Antibody mutations against a cyanobacterial predicted nucleic-acid-binding protein

The target is a Cyanophyceae protein annotated as "predicted nucleic-acid-binding protein termination".

Target sequence: MRIVRVYPEQKVSLDQGMGRSAYICPQAQCLNLAQKKKRLPRALKTDIPLEIYERLWQKLEYQEKMDK

Starting antibody Fv, with the heavy chain (HC) and light chain (LC) each numbered sequentially: VH: QVQLQQSGGGLVQPGGSMKIFCAASGFPGGLARMDWVRQSPEKGLEWVAEINSYTETPETYYAESVKGRFTITRDDSKSRMSLQMNSLRAEDTGIYYCSGLHDFTFYWGQGTTVTVSS VL: DIQLTQTPLSLPVSLGDQASISCRSSQSVVNNNGVTFLHWYLQKPGQSPKLLIYKVSNRVSGVPDRFSGSGSGTDFTLKISSVEAEDLGVYFCSQDYDLMTFGGGTKLEIK

Predicted complex (target, then binder):
Amino acid sequence: MRIVRVYPEQKVSLDQGMGRSAYICPQAQCLNLAQKKKRLPRALKTDIPLEIYERLWQKLEYQEKMDK
Amino acid sequence: QVQLQQSGGGLVQPGGSMKIFCAASGFPGGLARMDWVRQSPEKGLEWVAEINSYTETPETYYAESVKGRFTITRDDSKSRMSLQMNSLRAEDTGIYYCSGLHDFTFYWGQGTTVTVSS
Amino acid sequence: DIQLTQTPLSLPVSLGDQASISCRSSQSVVNNNGVTFLHWYLQKPGQSPKLLIYKVSNRVSGVPDRFSGSGSGTDFTLKISSVEAEDLGVYFCSQDYDLMTFGGGTKLEIK
């Protein structure tokens, strides 16, 4: 999963936009560890809105449901 | 902090209608998926309906026993859900729970009793 | 629909005993990537169900280590290593691989 601090607005986005990027493997344990270790704020050099974490979790939920 | 608060319910005659509600609070970004589940001594826990917005097109799903009689809806903020129940039958009697999925965890409301009786 | 069969229906225990509850599904609840959509709930008297374990073996935050889940395919087990008074109630397995369904419940009660 790709998370981007989008230039020039500096808004955090999922998968789309140009700018500083961070990557998390598309598994719940990867996202959980990244959240606990604060990897996204460090990699993107910005605070991460809680809504972004929620959207990442929802993306994982959907991916697992579709992998049937 | 996170909470699903239910309202509505009560006594209704067979063939009647009722609407029940579920309000979510403390969930950043709302809930993409919410469900209704009912409980009775005769059937135990029985799933009723799902609403989700994982994509731009909201999807709804219903148990066969309620299809065509019940309608699940949710507001644009994804913070409040309702279940419209029409053509109610005695077998629809039970405790109705709302449930919401947040970070792979299902949260449940406190339940509301619906009694369908003459 | 996927049927879930729980055994036993009633499980009388003494405090400190190990408890073991079985759940069997009528068909696979595993997706193409090996994710298993089998969950465990506890319903205490007068309360709504609470999720204890999701996807077979993952404890919800705040659930004590004495709870563990295991299993694969269609056979699943919930274990409580040393039963405490706060563990009493009815345990349900649930799946949401397809349309959500629930097991019939197992009542954990004092002898």
């Amino acid at each position: 999963m790709r998370i981007v601090r989008v230039y020039p607005e500096q808004k955090v986005s999922l998968d789309q936009g140009m700018g500083r990027s961070a990557y998390i493997c598309p598994q719940a344990q990867c996202l959980n560890l990244a959240q606990k270790k604060k990897r996204l704020p460090r990699a993107l050099k910005t605070d991460i809105p809680l809504e972004i974490y929620e959207r990442l979790w929802q993306k994982l939920e959907y991916q697992e449901k579709m992998d049937k | 902090q996170v909470q699903l608060q239910q309202s509505g319910g009560g006594l209704v005659q067979p063939g009647g209608s009722m609407k029940i509600f579920c309000a979510a609070s403390g969930f950043p970004g709302g809930l993409a998926r919410m469900d209704w589940v009912r409980q009775s001594p005769e059937k135990g826990l029985e799933w009723v309906a799902e609403i989700n917005s994982y994509t731009e097109t909201p999807e709804t799903y219903y148990a066969e026993s309620v299809k065509g009689r019940f309608t699940i809806t949710r507001d644009d903020s994804k913070s409040r859900m309702s279940l419209q129940m029409n053509s109610l039958r005695a077998e629809d009697t039970g405790i109705y729970y709302c449930s919401g999925l947040h970070d792979f965890t299902f949260y449940w409301g406190q339940g509301t009793t619906v009694t369908v009786s003459s | 629909d996927i049927q879930l069969t729980q055994t036993p229906l009633s499980l009388p225990v003494s405090l400190g005993d190990q408890a073991s509850i079985s759940c069997r599904s009528s068909q696979s609840v595993v997706n193409n990537n090996g994710v298993t959509f089998l969950h465990w709930y506890l319903q205490k008297p007068g309360q709504s169900p609470k999720l204890l374990i999701y996807k077979v073996s993952n404890r919800v935050s705040g659930v004590p280590d004495r709870f563990s889940g295991s299993g694969s395919g269609t056979d699943f087990t919930l274990k409580i290593s040393s039963v405490e008074a706060e563990d009493l109630g009815v345990y349900f397995c649930s799946q949401d691989y397809d349309l959500m369904t629930f097991g019939g419940g197992t009542k954990l009660e004092i002898k």

Every structure here is computed, and binding outcomes are inferred from those structures, never measured.

The first step combines HC Gly29Arg with LC Asn32Asp/Tyr97Leu, and predicted binding is much weaker. Beforehand, HC Gly29 only grazes target Glu51, LC Asn32 lies against target Asp67 and Lys68, and LC Tyr97 rests on that lysine. The variant cannot be placed reliably. A new carboxylate beside target Asp67 may be repelled, but the three effects cannot be separated. The starting design remains the running best.

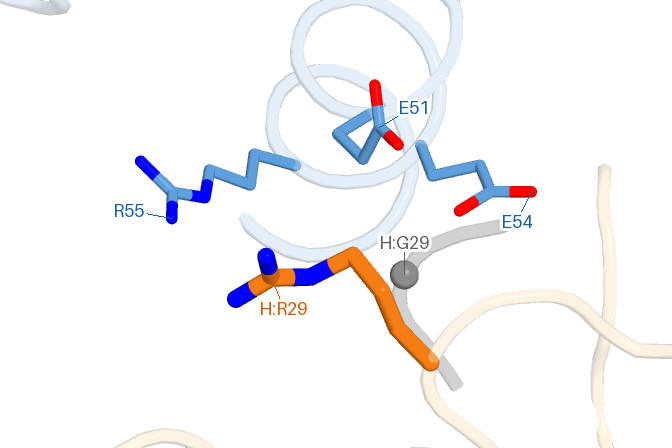
HC Gly29Arg near target Glu51, Glu54 and Arg55, with the old side chain gray, the new one orange and target residues blue. These views use one predicted model apiece and draw its polar contacts as dashes; the description keeps to bonds found in a majority of the models.

HC Leu31Val with LC Asp96Thr/Tyr97Ile ranks far lower. Originally HC Leu31 just brushes target Gln58, while the backbones of LC Asp96 and Tyr97 hydrogen-bond to target Lys65 and Lys68, respectively. No dependable binding mode emerges for the variant. Adjacent beta-branched residues might distort the third LC loop, although no single mutation can be blamed.

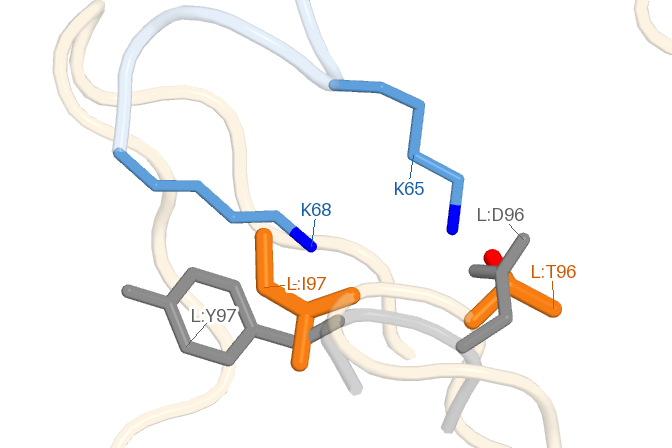
LC Asp96Thr/Tyr97Ile laid onto the earlier pose, with target Lys65 and Lys68.

LC Asp96His alone is predicted to diminish binding sharply. The aspartate bonds to target Lys65 through its backbone, which histidine could in principle also do, yet the modelled complex becomes uncertain. That contact does not explain the loss.

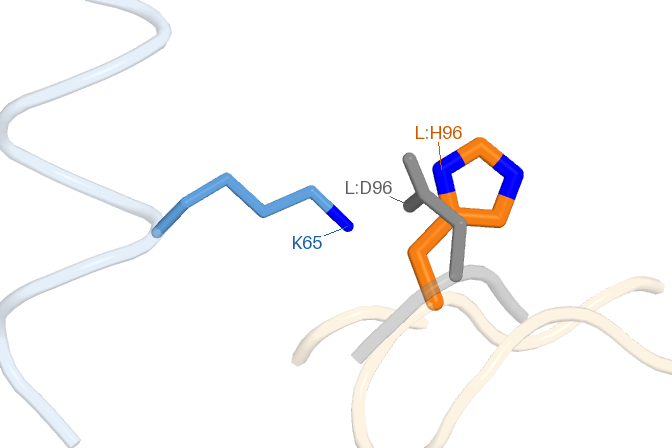
LC Asp96His laid onto the earlier pose, with target Lys65.

With HC Phe104Gly, predicted binding is reduced. The phenylalanine, in the third HC loop, nestles among target Ala28, Trp57, Glu61 and Glu64, and without it the antibody has no well-defined placement. Glycine removes the side chain altogether, probably leaving this helical surface uncovered.

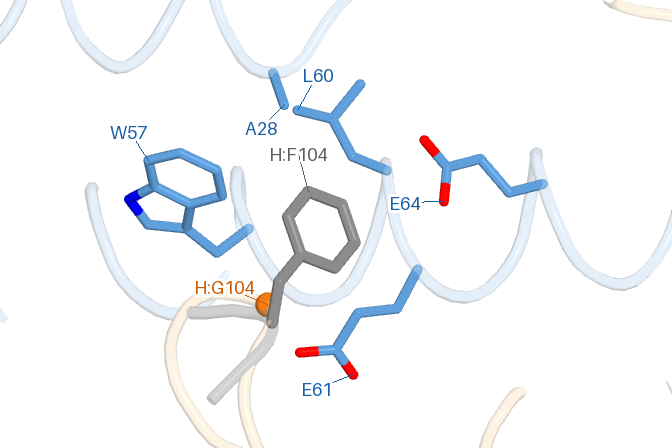
HC Phe104Gly laid onto the earlier pose, with target Ala28, Trp57, Leu60, Glu61 and Glu64.

HC Phe104Ile also ranks lower than the running best, and its contacts cannot be assigned with confidence. Isoleucine is hydrophobic but shorter and branched, which suggests that the patch around target Trp57 needs the breadth of a flat ring as well as nonpolar character.

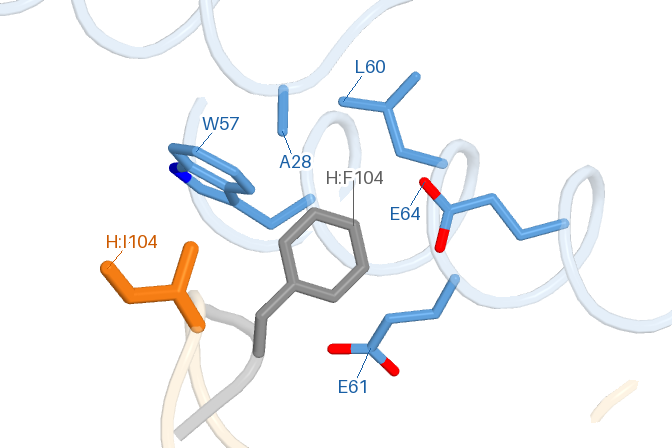
HC Phe104Ile laid onto the earlier pose, with target Ala28, Trp57, Leu60, Glu61 and Glu64.

HC Pro28Ala is predicted to boost binding and gives a new running best. Proline, in the first HC loop, leans on target Leu50. Alanine keeps that contact, adds target Glu51 and forms a backbone hydrogen bond to target Glu54. Removing the proline ring frees the backbone and restores its amide hydrogen, which plausibly lets the loop settle against the helix.

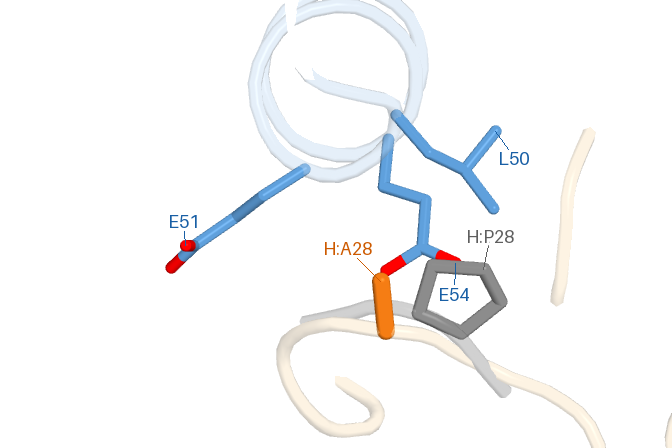
HC Pro28Ala with target Leu50, Glu51 and Glu54.

After HC Glu50Gln, predicted binding is greatly reduced. This glutamate in the second HC loop has no persistent contact with the target, yet its neutral counterpart leaves the complex poorly defined. The contacts offer no explanation, though the charge might support loop structure or attract target Lys65.

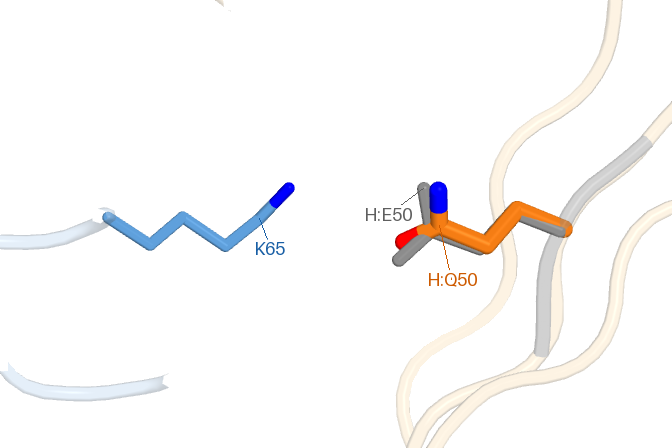
HC Glu50Gln laid onto the earlier pose, with target Lys65.

HC Asp103Arg makes predicted binding much stronger and is carried forward. The aspartate touches target Trp57 and, in the starting design, sits close to the like charge of target Glu54. Arginine keeps the tryptophan contact and forms a salt bridge with that glutamate, so matching the acidic helix with a positive charge is the likely benefit. Elsewhere, HC Tyr54 gains contact with target Lys65, and HC Arg33 is no longer close to that lysine.

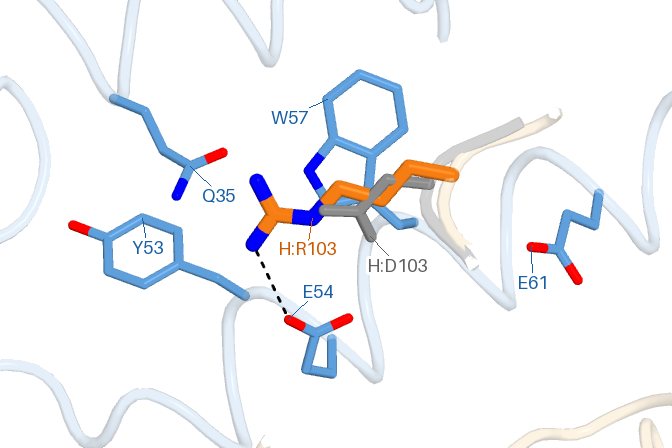
HC Asp103Arg with target Gln35, Tyr53, Glu54, Trp57 and Glu61.

The next step joins HC Ala32Thr/Arg103Ile to LC Val35Lys and ranks far lower. In the running best, HC Ala32 meets target Gln58, HC Arg103 pairs with target Glu54, and LC Val35 meets target Glu64. The variant has no trustworthy pose. Isoleucine cannot form the salt bridge, a plausible cost, but the other mutations may contribute.

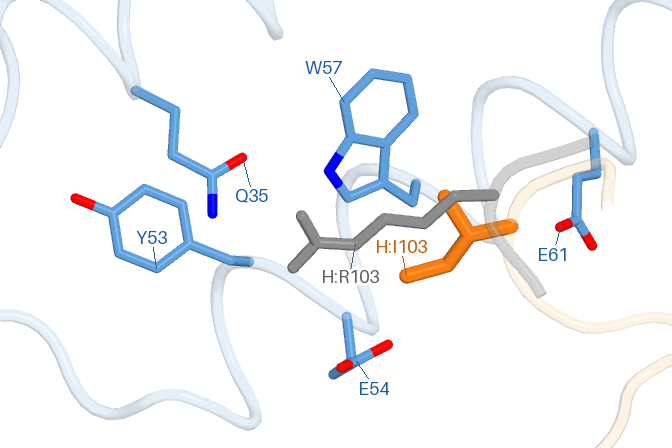
HC Arg103Ile with target Gln35, Tyr53, Glu54, Trp57 and Glu61.

With HC Thr105Leu and LC Asn33Lys/Asp96His, predicted binding is improved, and all three mutations enter the running best. LC Lys33 replaces a hydrogen bond to target Asp67 with a salt bridge and close packing. HC position 105 makes no lasting target contact before or after, and LC position 96 keeps its backbone bond, by now to target Lys68. HC Phe104 gains a backbone bond to target Glu61, while HC Arg33 comes near the like charge of target Lys68. The new salt bridge is an attractive explanation, but it is not tested alone. LC Asp96His, very costly in the starting design, is accommodated here, so its effect appears to depend on context.

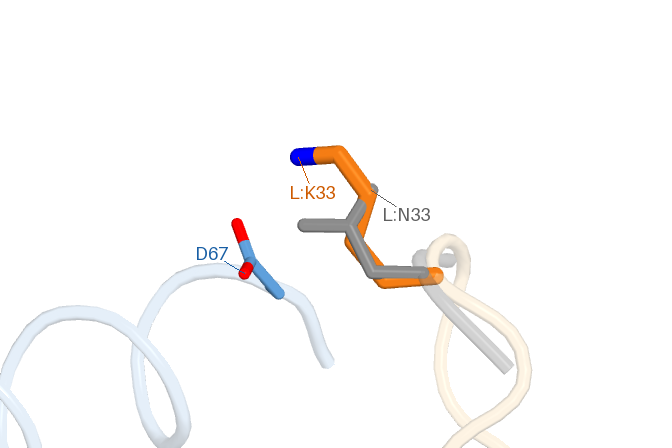
LC Asn33Lys with target Asp67.

Predicted binding is weaker with HC Tyr54Val. The tyrosine, in the second HC loop, spans target Gln58, Glu61, Tyr62 and Lys65 and hydrogen-bonds to the glutamate. Valine reaches only target Gln58 and Tyr62. Neighboring residues gain contacts, including a salt bridge from HC Glu50 to target Lys65, but these apparently do not replace the ring and its hydroxyl.

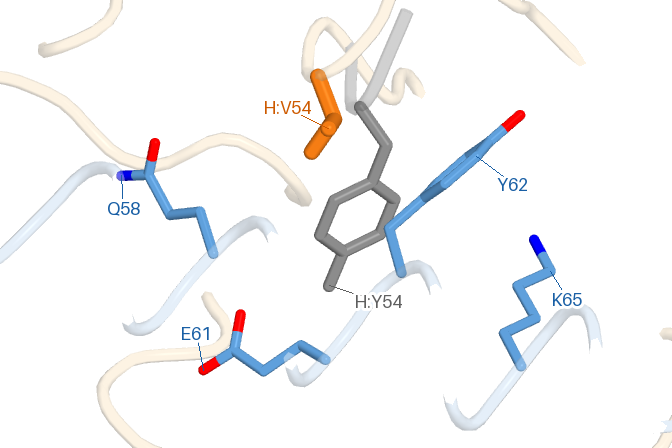
HC Tyr54Val with target Gln58, Glu61, Tyr62 and Lys65.

LC Lys33Arg leaves predicted binding essentially unchanged, and lysine stays. Both residues lie against target Asp67 and form a salt bridge with it, suggesting that either long, positive side chain suits this position.

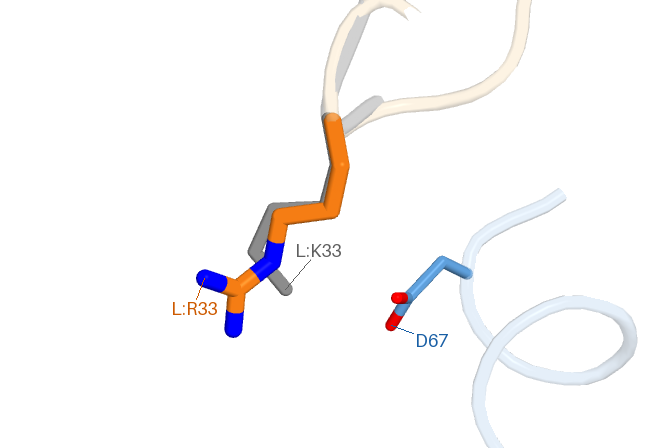
LC Lys33Arg with target Asp67.

For HC Phe104Arg, predicted binding is far weaker. Phenylalanine now contacts target Trp57, Leu60, Glu61 and Glu64, whereas arginine touches only target Ala28 and Trp57. The hydrogen bonds to target Glu61 from this backbone and from HC Tyr54 both disappear. Despite the surrounding acids, the site seems to favor aromatic shape over positive charge, consistent with the glycine and isoleucine results.

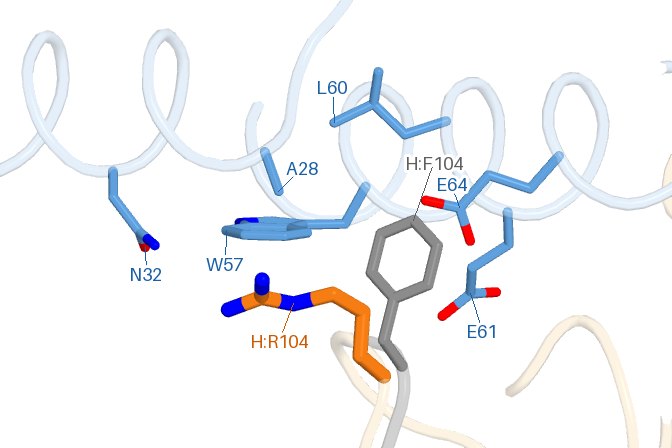
HC Phe104Arg with target Ala28, Asn32, Trp57, Leu60, Glu61 and Glu64.

HC Leu101Met ranks about level with the running best, so leucine is retained. Either side chain rests against target Glu61 from the third HC loop. Their similar size and nonpolar character probably make them interchangeable here.

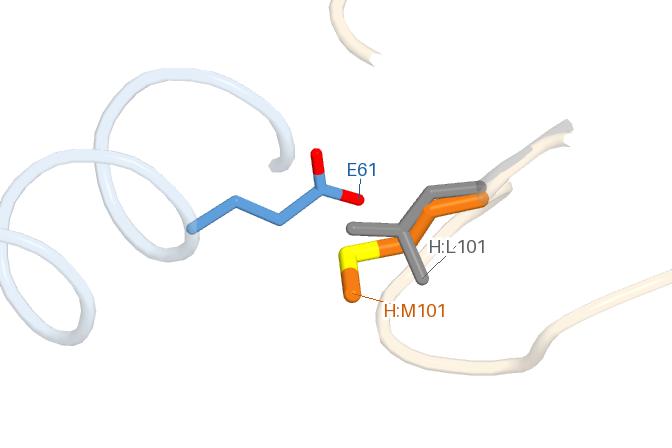
HC Leu101Met with target Glu61.

HC Ala32Leu is predicted to diminish binding. Both residues touch target Gln58, but the backbone hydrogen bond to that glutamine shifts from HC Gly30 to HC Gly29. Although some packing is gained elsewhere, backbone bonds from HC Phe104 to target Glu61 and from LC Tyr97 to target Lys68 are lost. The extra bulk may nudge the whole interface out of alignment.

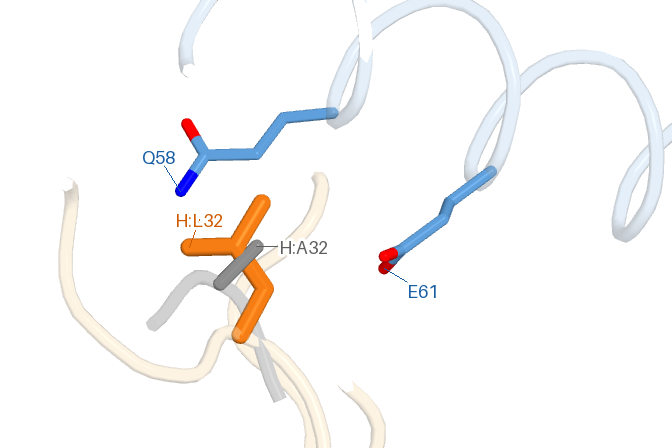
HC Ala32Leu with target Gln58 and Glu61.

With HC His102Val, predicted binding is reduced. Histidine hydrogen-bonds to target Glu54, while valine only skims target Glu54 and Glu61. Its short, nonpolar side chain offers a carboxylate no partner, which probably accounts for the decline.

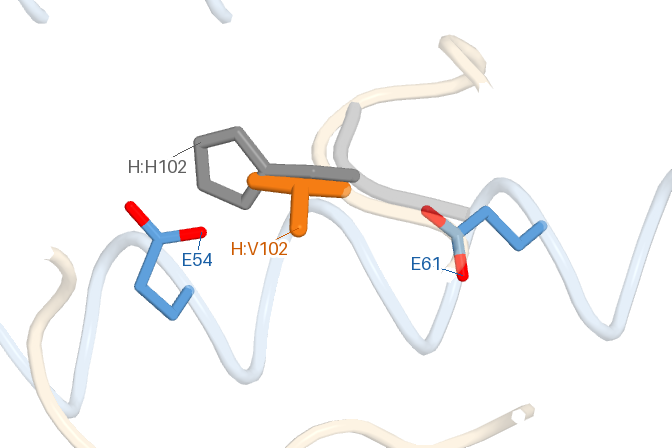
HC His102Val with target Glu54 and Glu61.

LC Lys55Leu ranks far lower. The lysine, in the second LC loop, forms a salt bridge with target Glu64, whereas leucine makes no sustained contact. Target Lys65 also changes partners, from HC Glu59 to HC Glu50. The large drop suggests that pairing target Glu64 with a positive charge helps anchor the complex.

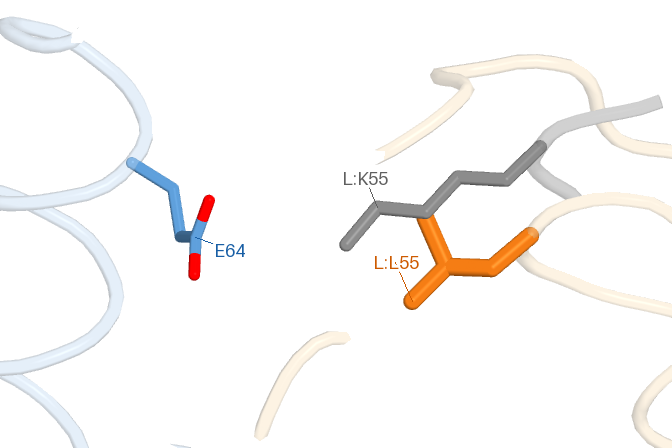
LC Lys55Leu with target Glu64.

HC Ala28Pro restores the starting residue, and predicted binding is weaker. Alanine contacts target Leu50 and Glu51, while proline contacts target Leu50 and Glu54. The salt bridge from HC Glu59 to target Lys65 is lost, as is the backbone bond from LC His96 to target Lys68. Alanine's earlier hydrogen bond to target Glu54 is already absent from the running best, so its advantage in both comparisons more likely reflects how the loop sits than that one bond.

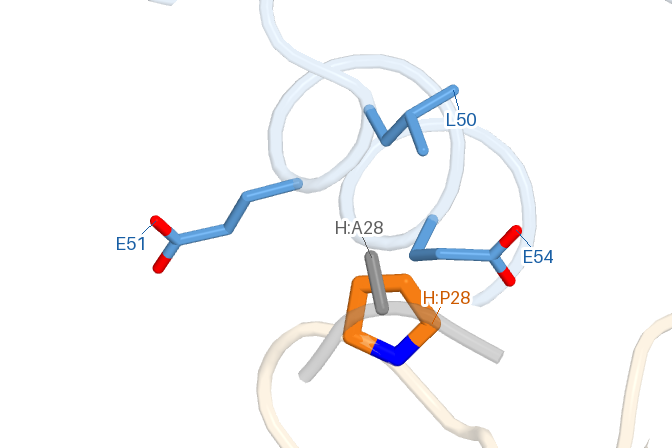
HC Ala28Pro with target Leu50, Glu51 and Glu54.

The best design overall carries HC Pro28Ala/Asp103Arg/Thr105Leu and LC Asn33Lys/Asp96His. Its predicted binding is much stronger than that of the starting design, and its interface is modelled with confidence.

Final sequence: VH: QVQLQQSGGGLVQPGGSMKIFCAASGFAGGLARMDWVRQSPEKGLEWVAEINSYTETPETYYAESVKGRFTITRDDSKSRMSLQMNSLRAEDTGIYYCSGLHRFLFYWGQGTTVTVSS VL: DIQLTQTPLSLPVSLGDQASISCRSSQSVVNNKGVTFLHWYLQKPGQSPKLLIYKVSNRVSGVPDRFSGSGSGTDFTLKISSVEAEDLGVYFCSQHYDLMTFGGGTKLEIK

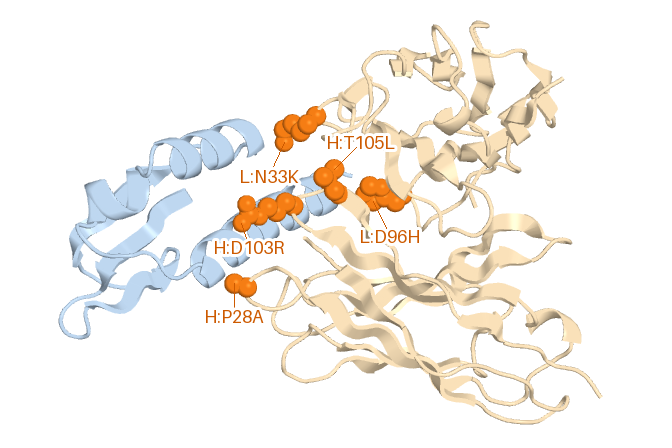
The whole final complex, with the target pale blue, the antibody pale orange and side chains that differ from the start as orange spheres.

The predictions favor a binder that lines the target's acidic stretch, from Glu54 to Asp67, with well-placed positive charges. HC Arg103 pairs with target Glu54, LC Lys55 with target Glu64, and lysine or arginine at LC position 33 with target Asp67. HC His102 adds a hydrogen bond to target Glu54. Along the middle of the helix they favor aromatic rings, with HC Phe104 against target Trp57 and Leu60, and HC Tyr54 across target Gln58, Glu61, Tyr62 and Lys65. Alanine is the preferred residue among those tried at HC positions 28 and 32, while HC position 101 accepts leucine or methionine.

The predictions disfavor aspartate at HC position 103, proline at HC position 28, added bulk at HC position 32, and replacement of either aromatic ring, even when a positive charge at HC position 104 looks complementary. They also disfavor nonpolar replacements for HC His102 and LC Lys55, and neutralizing HC Glu50, which appears to matter even without a lasting contact to the target.